Scientist: The target is a cupin from Turicibacter: MSEQNQFYKLKSLNEAQRVIASNSKFRTVYFKFDVGRGLPKHSHNGYATIYVIKGEIGMSFSDGQSYELLTGDFLSFDARVEHDVLATLESEILVTISESLD

The starting binder is a nanobody, numbered sequentially rather than by an antibody scheme: QVQLQESGGGLEQAGDSLRLSCAASGLTGSGYAIGWFRQAPGKEREFVAYIWFIGDITYYTNSVKGRFTISRDNAKNTVYLQMNSLKPEDTAVYYCARSARGRASTNADGYLYWGQGTQVTVSS

Where does it sit?

Colleague: Mainly on the target's strand from Gly64 to Glu68 and the loop before it. The binder's CDR3 pairs backbone to backbone with that strand, while CDR2 lays aromatic side chains against it. All structures and binding effects here are predictions, not measurements.

Scientist: In the binder's CDR2, Tyr59 hydrogen-bonds to the target's Ser62 backbone and packs against Asp63 and Gly64. Does tyrosine 59 to isoleucine disrupt association?

Colleague: No, predicted association is promoted, making this the running best. Ile59 rests on target Ser62 and Gly64. The binder's Gly31 and Trp52 lose hydrogen bonds, but its Ile54 gains packing on target Gly58, Glu68 and Thr88, which may outweigh them.

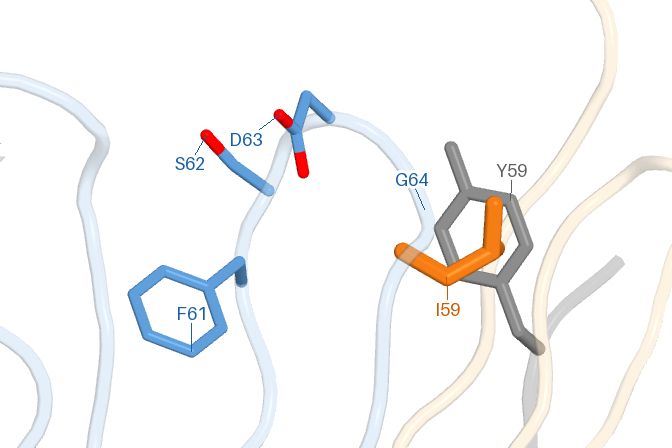
Tyrosine 59 to isoleucine beside target Ser62 to Gly64, with the old side chain gray, the new orange and the target blue. The close-ups each come from a single predicted structure, whose polar contacts are dashed; the text goes by what most predictions agree on, which may be fewer bonds.

Scientist: Suppose the running best acquires arginine 101 to lysine, alanine 104 to glycine and serine 105 to glycine, all in CDR3. Ala104 pairs with the target's Ser66 backbone; Arg101 grazes target Glu68, and Ser105 Gly64. Which way would binding move?

Colleague: Sharply downward, most likely, with no reliable pose. Adjacent glycines may leave the loop too flexible for strand pairing.

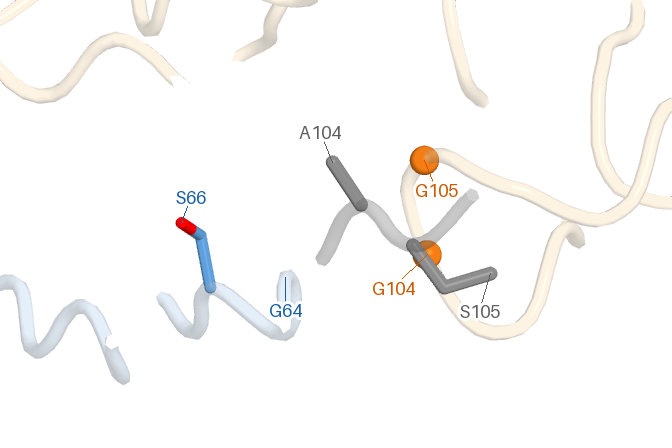
Alanine 104 and serine 105 to glycine, overlaid on the earlier pose near target Gly64 and Ser66.

Scientist: Take isoleucine 59 to leucine, alanine 104 to glutamine and threonine 106 to serine. Ile59 contacts target Ser62 and Gly64, Ala104 pairs with Ser66, and Thr106 brushes Gly64. The effect?

Colleague: Negative, strongly so in prediction, and the placement becomes uncertain. Glutamine might crowd the paired backbones, though the other mutations could contribute.

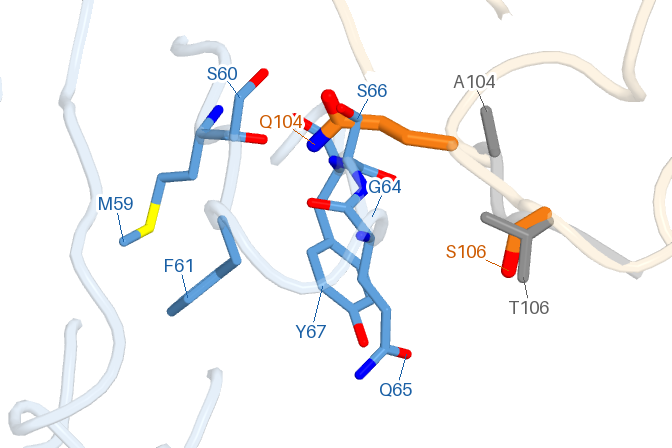
Alanine 104 to glutamine and threonine 106 to serine, overlaid on the earlier pose along target Met59 to Tyr67.

Scientist: Is binding worse or better with serine 30 to arginine, isoleucine 57 to phenylalanine and isoleucine 59 back to tyrosine? Ser30, in CDR1, skims target Thr88, Ile57 leans on Ser60, and Ile59 on Ser62 and Gly64.

Colleague: Better, as modelled, and all three carry forward. Arg30 forms a salt bridge with target Glu56, Phe57 stays on Ser60, and Tyr59 covers Asp63 and Gly64. A positive charge plausibly suits this acidic surface, but its share isn't isolated.

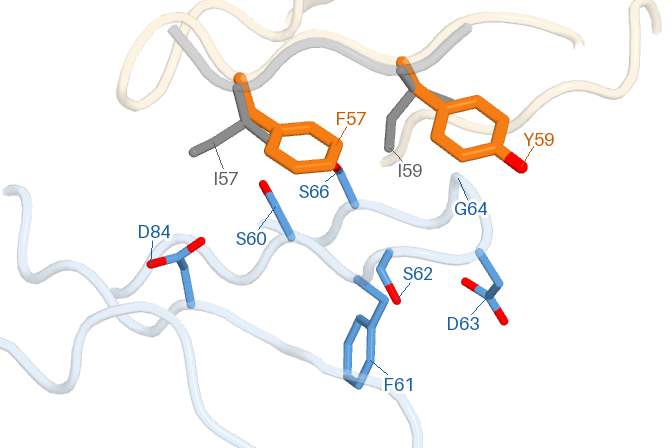
Isoleucine 59 to tyrosine and isoleucine 57 to phenylalanine near target Ser60 to Gly64.

Scientist: Consider glycine 31 to phenylalanine, tyrosine 50 to phenylalanine, isoleucine 54 to valine and glycine 102 to asparagine. Tyr50 hydrogen-bonds to target Gly64 and Ser66, and Ile54 contacts Gly58, Glu68 and Thr88. Gly31 grazes target Glu68, and Gly102 pairs with its backbone. Is association disrupted?

Colleague: Yes, severely, the prediction says. Phe31 reaches target Glu56 and Leu70, and Asn102 keeps the pairing and adds a hydrogen bond. But Phe50 merely rests on target Ser66, and Val54 retains only Glu68. Losing the tyrosine hydroxyl is a plausible cause.

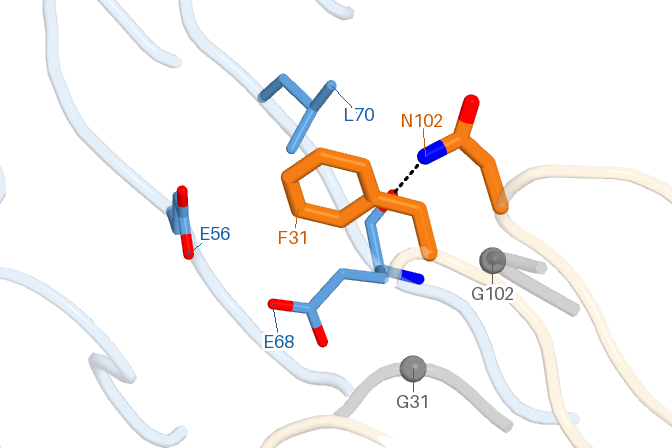
Glycine 102 to asparagine and glycine 31 to phenylalanine by target Glu56, Glu68 and Leu70.

Scientist: Where would binding go with phenylalanine 57 to methionine, tyrosine 59 to asparagine and arginine 101 to tyrosine? Phe57 lies on target Ser60, Tyr59 on Asp63 and Gly64, and Arg101 now forms a salt bridge with Glu68.

Colleague: Far downward, most likely, and no dependable pose emerges. Removing aromatic packing and a complementary charge together may cost too much.

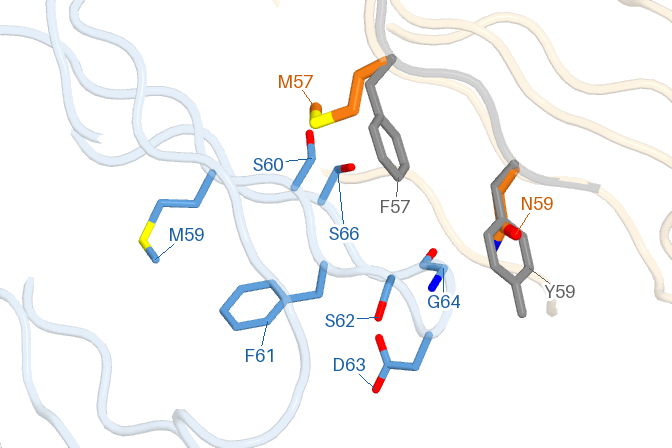
Phenylalanine 57 to methionine and tyrosine 59 to asparagine, overlaid on the earlier pose near target Ser60 to Gly64.

Scientist: Another candidate has tryptophan 52 to serine, glycine 102 to tyrosine, alanine 104 to asparagine and serine 105 to arginine. Trp52 covers target Ser66 and Tyr67, Gly102 and Ala104 pair with the strand, and Ser105 brushes Gly64 and Gln65. The effect?

Colleague: Negative, heavily, with no trustworthy predicted complex. Serine can't replace tryptophan's broad face, and the bulkier CDR3 may fit poorly.

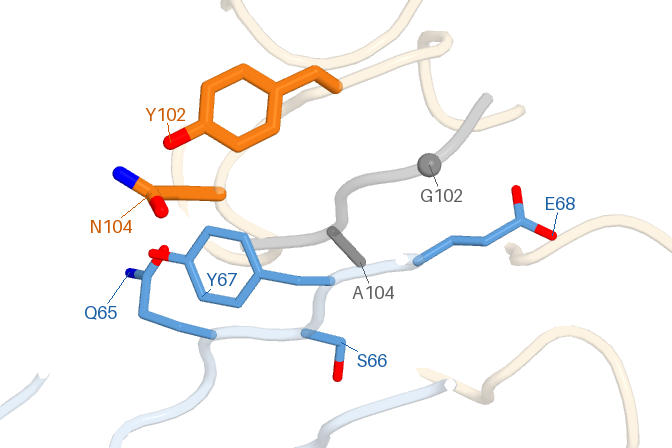
Glycine 102 to tyrosine and alanine 104 to asparagine, overlaid on the earlier pose along target Gln65 to Glu68.

Scientist: Tyr50 packs against target Gly64 and hydrogen-bonds to its backbone and to Ser66. Worse or better with tyrosine 50 to asparagine alone?

Colleague: Much worse in prediction, and the pose is unresolved. Asparagine can hydrogen-bond, but is probably too short to reach those partners.

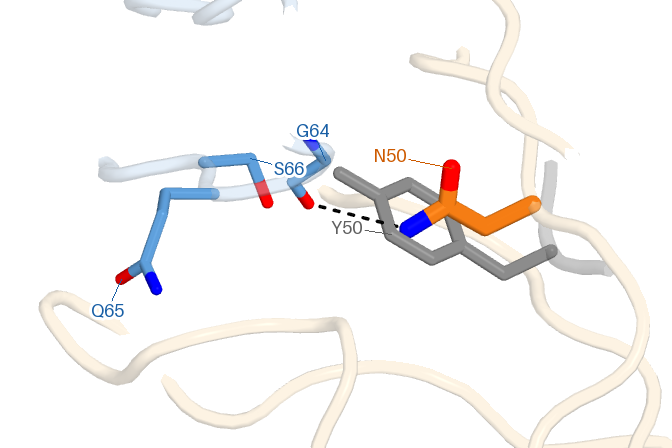
Tyrosine 50 to asparagine beside target Gly64 to Ser66.

Scientist: Gly102 pairs with the target's Glu68 backbone. Does glycine 102 to proline disrupt association?

Colleague: Yes, predicted association is badly disrupted, leaving no convincing pose. Proline lacks the backbone amide hydrogen and restricts the chain, either of which could spoil the pairing.

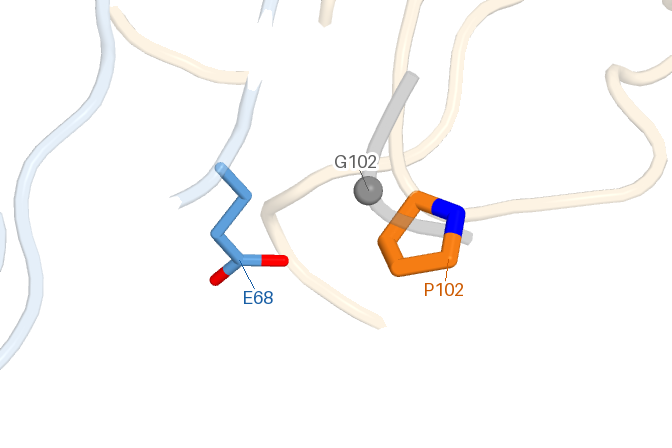
Glycine 102 to proline beside target Glu68.

Scientist: Gly55, in CDR2, only grazes target Leu86. If the running best acquires glycine 55 to leucine, which way does binding move?

Colleague: Steeply downward, most likely. Leu55 settles against target Leu86, but the binder's Ile54 loses Thr88. The loop may be displaced, though these contacts hardly explain so large a drop.

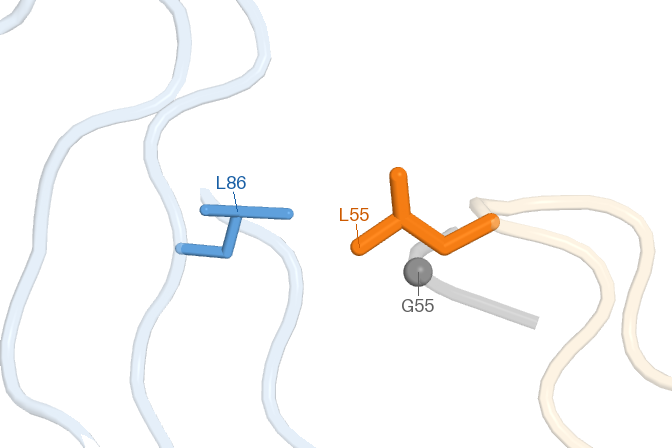
Glycine 55 to leucine beside target Leu86.

Scientist: What's the effect of tyrosine 50 to methionine, at the residue hydrogen-bonding to target Gly64 and Ser66?

Colleague: Strongly negative, as computed, with no settled pose. Methionine has length but no ring or hydroxyl. Together with asparagine, that suggests the position needs both reach and hydrogen bonding.

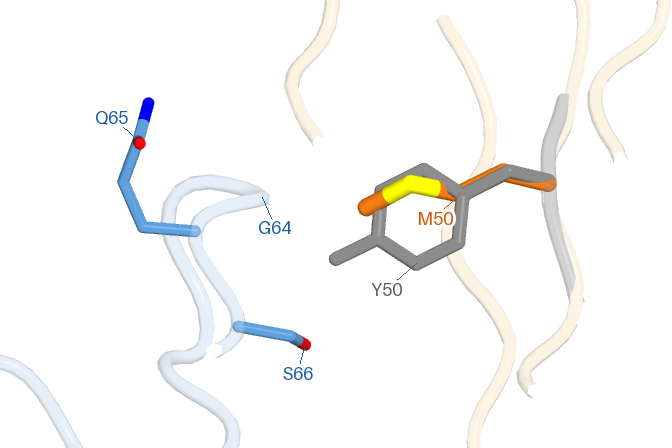
Tyrosine 50 to methionine, overlaid on the earlier pose beside target Gly64 to Ser66.

Scientist: Now take glycine 31 to tryptophan, tyrosine 50 to arginine, glycine 102 to glutamate and serine 105 to asparagine. Tyr50 holds target Gly64 and Ser66, Gly102 pairs with Glu68, and Gly31 and Ser105 touch the strand lightly. Worse or better?

Colleague: Far worse, by prediction, without a credible pose. Losing Tyr50 could suffice, and Glu102 would put a negative charge near the target's Glu68.

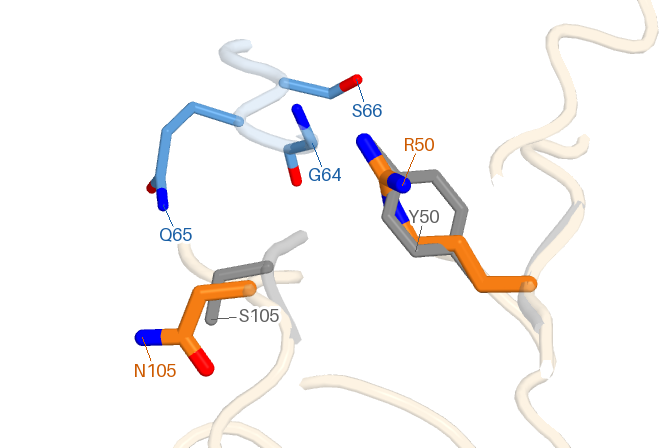
Tyrosine 50 to arginine and serine 105 to asparagine, overlaid on the earlier pose near target Gly64 to Ser66.

Scientist: What about glycine 31 to alanine, phenylalanine 53 to tryptophan, glycine 55 to leucine and arginine 103 to glutamine? Gly31 skims target Glu68 and Gly55 Leu86, Arg103 lies on Tyr67, and Phe53 has no steady contact. Is association disrupted?

Colleague: No, predicted association is greatly promoted, and this becomes the running best. Ala31's backbone hydrogen-bonds to target Glu68, Gln103 stays on Tyr67, and Trp53 has no steady partner. Ile54 again loses target Thr88, but Leu55 now lies on Gly58 and Glu68. Since that leucine alone was unfavorable, its companions may let it seat differently, over a glycine that leaves room.

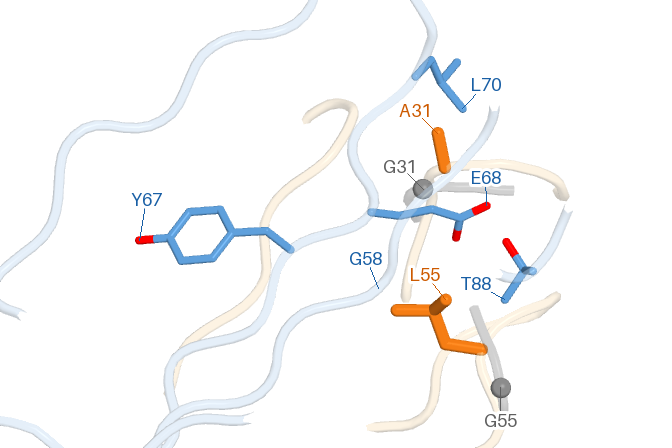
Glycine 55 to leucine and glycine 31 to alanine near target Gly58 and Glu68, with the old binder overlaid on the new pose.

Scientist: From there, where would alanine 31 to glycine, leucine 55 to asparagine and phenylalanine 57 to lysine send binding? Ala31 bonds to target Glu68, Leu55 covers Gly58 and Glu68, and Phe57 covers Ser60 and Ser66.

Colleague: A long way down, most likely. Gly31 keeps the bond, and Lys57 gains a salt bridge with target Asp84. But Asn55 only brushes target Glu68 and Thr88, and the binder's Tyr50 loses its bond to Ser66. The new charge apparently can't make up for those losses.

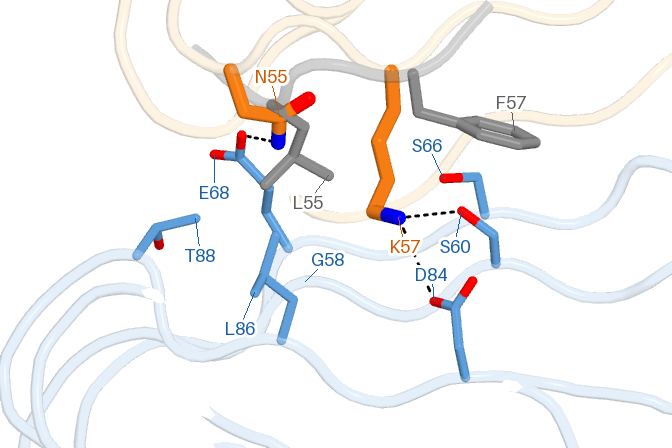
Phenylalanine 57 to lysine and leucine 55 to asparagine near target Gly58, Ser60 and Asp84.

Scientist: What's the effect of tyrosine 59 to leucine, arginine 101 to tyrosine, glycine 102 to histidine and serine 105 to arginine? Tyr59 rests on target Gly64 and Ser105 on Gln65, Gly102 pairs with Glu68, and Arg101's salt bridge is now with Asp73.

Colleague: Very negative in prediction, with no clear placement. Losing that bridge while crowding CDR3 could explain it.

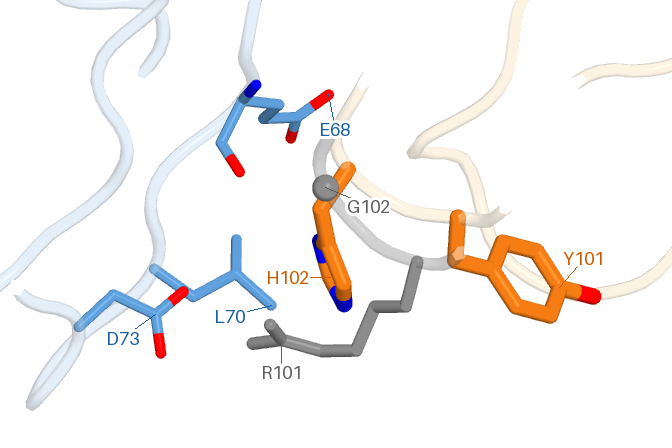
Glycine 102 to histidine and arginine 101 to tyrosine near target Glu68, Leu70 and Asp73.

Scientist: Worse or better with arginine 30 to serine, tyrosine 50 to alanine, arginine 101 to serine and serine 105 to tyrosine? The arginines bridge to target Glu56 and Asp73, Tyr50 bonds to Gly64 and Ser66, and Ser105 contacts Gln65.

Colleague: Much worse, as modelled, and no pose is reliable. The arginines' charges and Tyr50's ring disappear together, so their costs can't be separated.

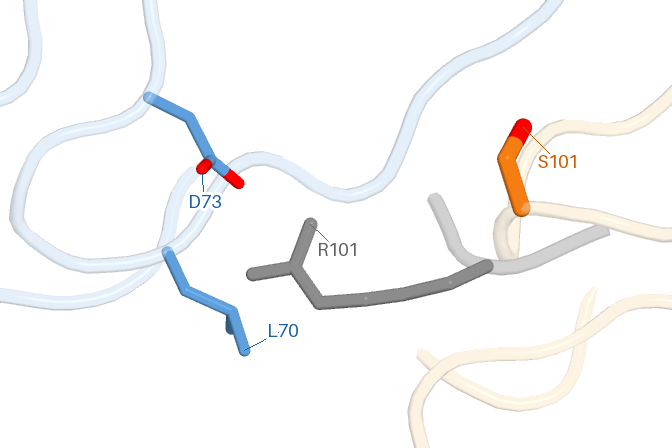
Arginine 101 to serine, overlaid on the earlier pose near target Leu70 and Asp73.

Scientist: Consider isoleucine 54 to phenylalanine, leucine 55 to valine, arginine 101 to tyrosine and serine 105 to valine. Ile54 grazes target Glu56 and Glu68, Leu55 covers Gly58 and Glu68, Arg101 bridges to Asp73, and Ser105 meets Gln65. Is association disrupted?

Colleague: Yes, greatly, in the prediction. Phe54 just skims target Glu68, Val55 shifts to Thr88, Tyr101 hydrogen-bonds to Asp73, and Val105 keeps Gln65. Although the binder's Arg30 gains a bridge to Glu68, its Ala31 loses the bond there. Shorter reach at 55 and lost charge at 101 are plausible causes.

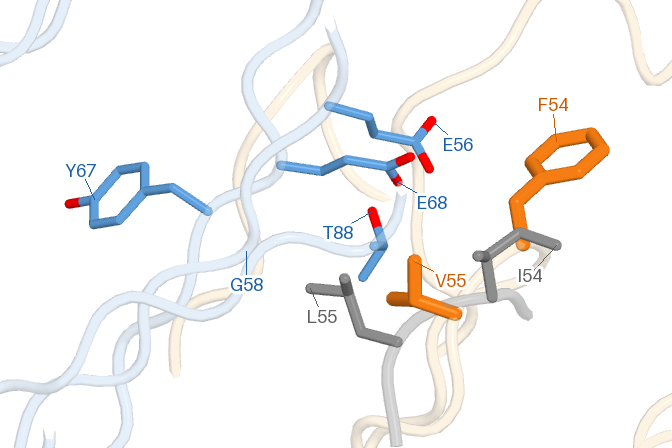
Leucine 55 to valine and isoleucine 54 to phenylalanine near target Gly58, Glu68 and Thr88.

Scientist: Ile54 lightly touches target Glu56 and Glu68. With isoleucine 54 to arginine alone, which way would binding move?

Colleague: Probably nowhere; it stays about flat, so the running best keeps isoleucine. Arg54 forms a salt bridge with target Glu56 and hydrogen-bonds to Thr88's backbone. The binder's Arg30 already engages Glu56, so another charge may add little.

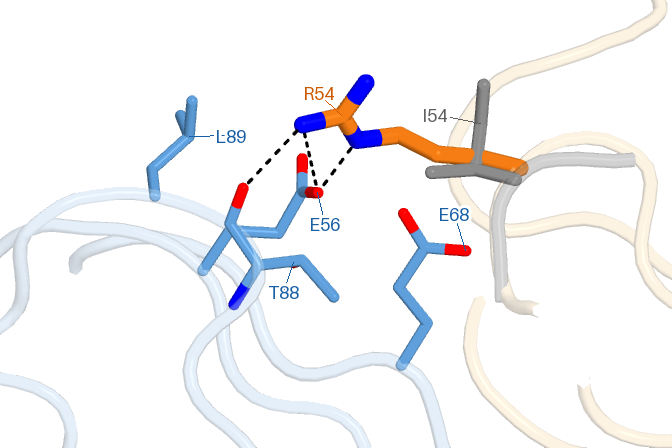
Isoleucine 54 to arginine near target Glu56, Glu68 and Thr88.

Scientist: Which design comes out best overall?

Colleague: The one with Arg30, Ala31, Trp53, Leu55, Phe57 and Gln103, and Tyr59 restored. It has a confident modelled interface and is predicted to bind far better than the start: QVQLQESGGGLEQAGDSLRLSCAASGLTGRAYAIGWFRQAPGKEREFVAYIWWILDFTYYTNSVKGRFTISRDNAKNTVYLQMNSLKPEDTAVYYCARSARGQASTNADGYLYWGQGTQVTVSS

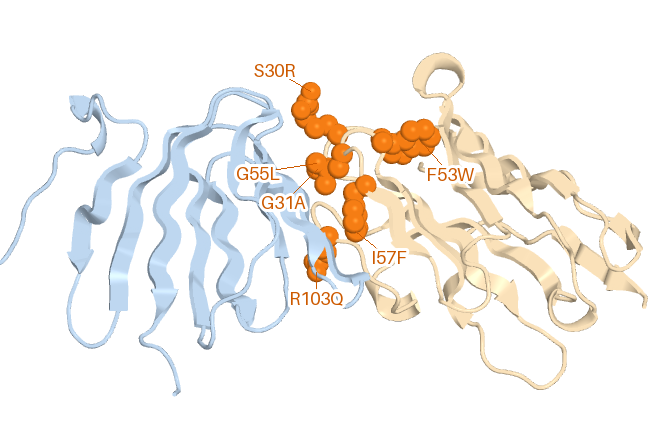
The final complex, with the target pale blue, the binder pale orange and side chains differing from the start as orange spheres.

Scientist: So what does this target want from a binder?

Colleague: The predictions favor backbone pairing with its Ser66 and Glu68, through the binder's small Gly102 and Ala104. Beside them, they favor Tyr50 hydrogen-bonding to target Gly64 and Ser66, and Trp52 covering Ser66 to Glu68. Phe57 and Tyr59 extend that packing, though isoleucine also served at both in earlier designs. Leu55 suits target Gly58, but was favorable only alongside Ala31, Trp53 and Gln103. Arginines at binder positions 30 and 101 complement target Glu56 and Asp73.

The clearest things to avoid are replacing Tyr50 and putting proline at 102. Bulk at 102, 104 or 105 looks risky too, though that evidence comes from combined mutations. Nor do the predictions favor trading close packing for an extra salt bridge.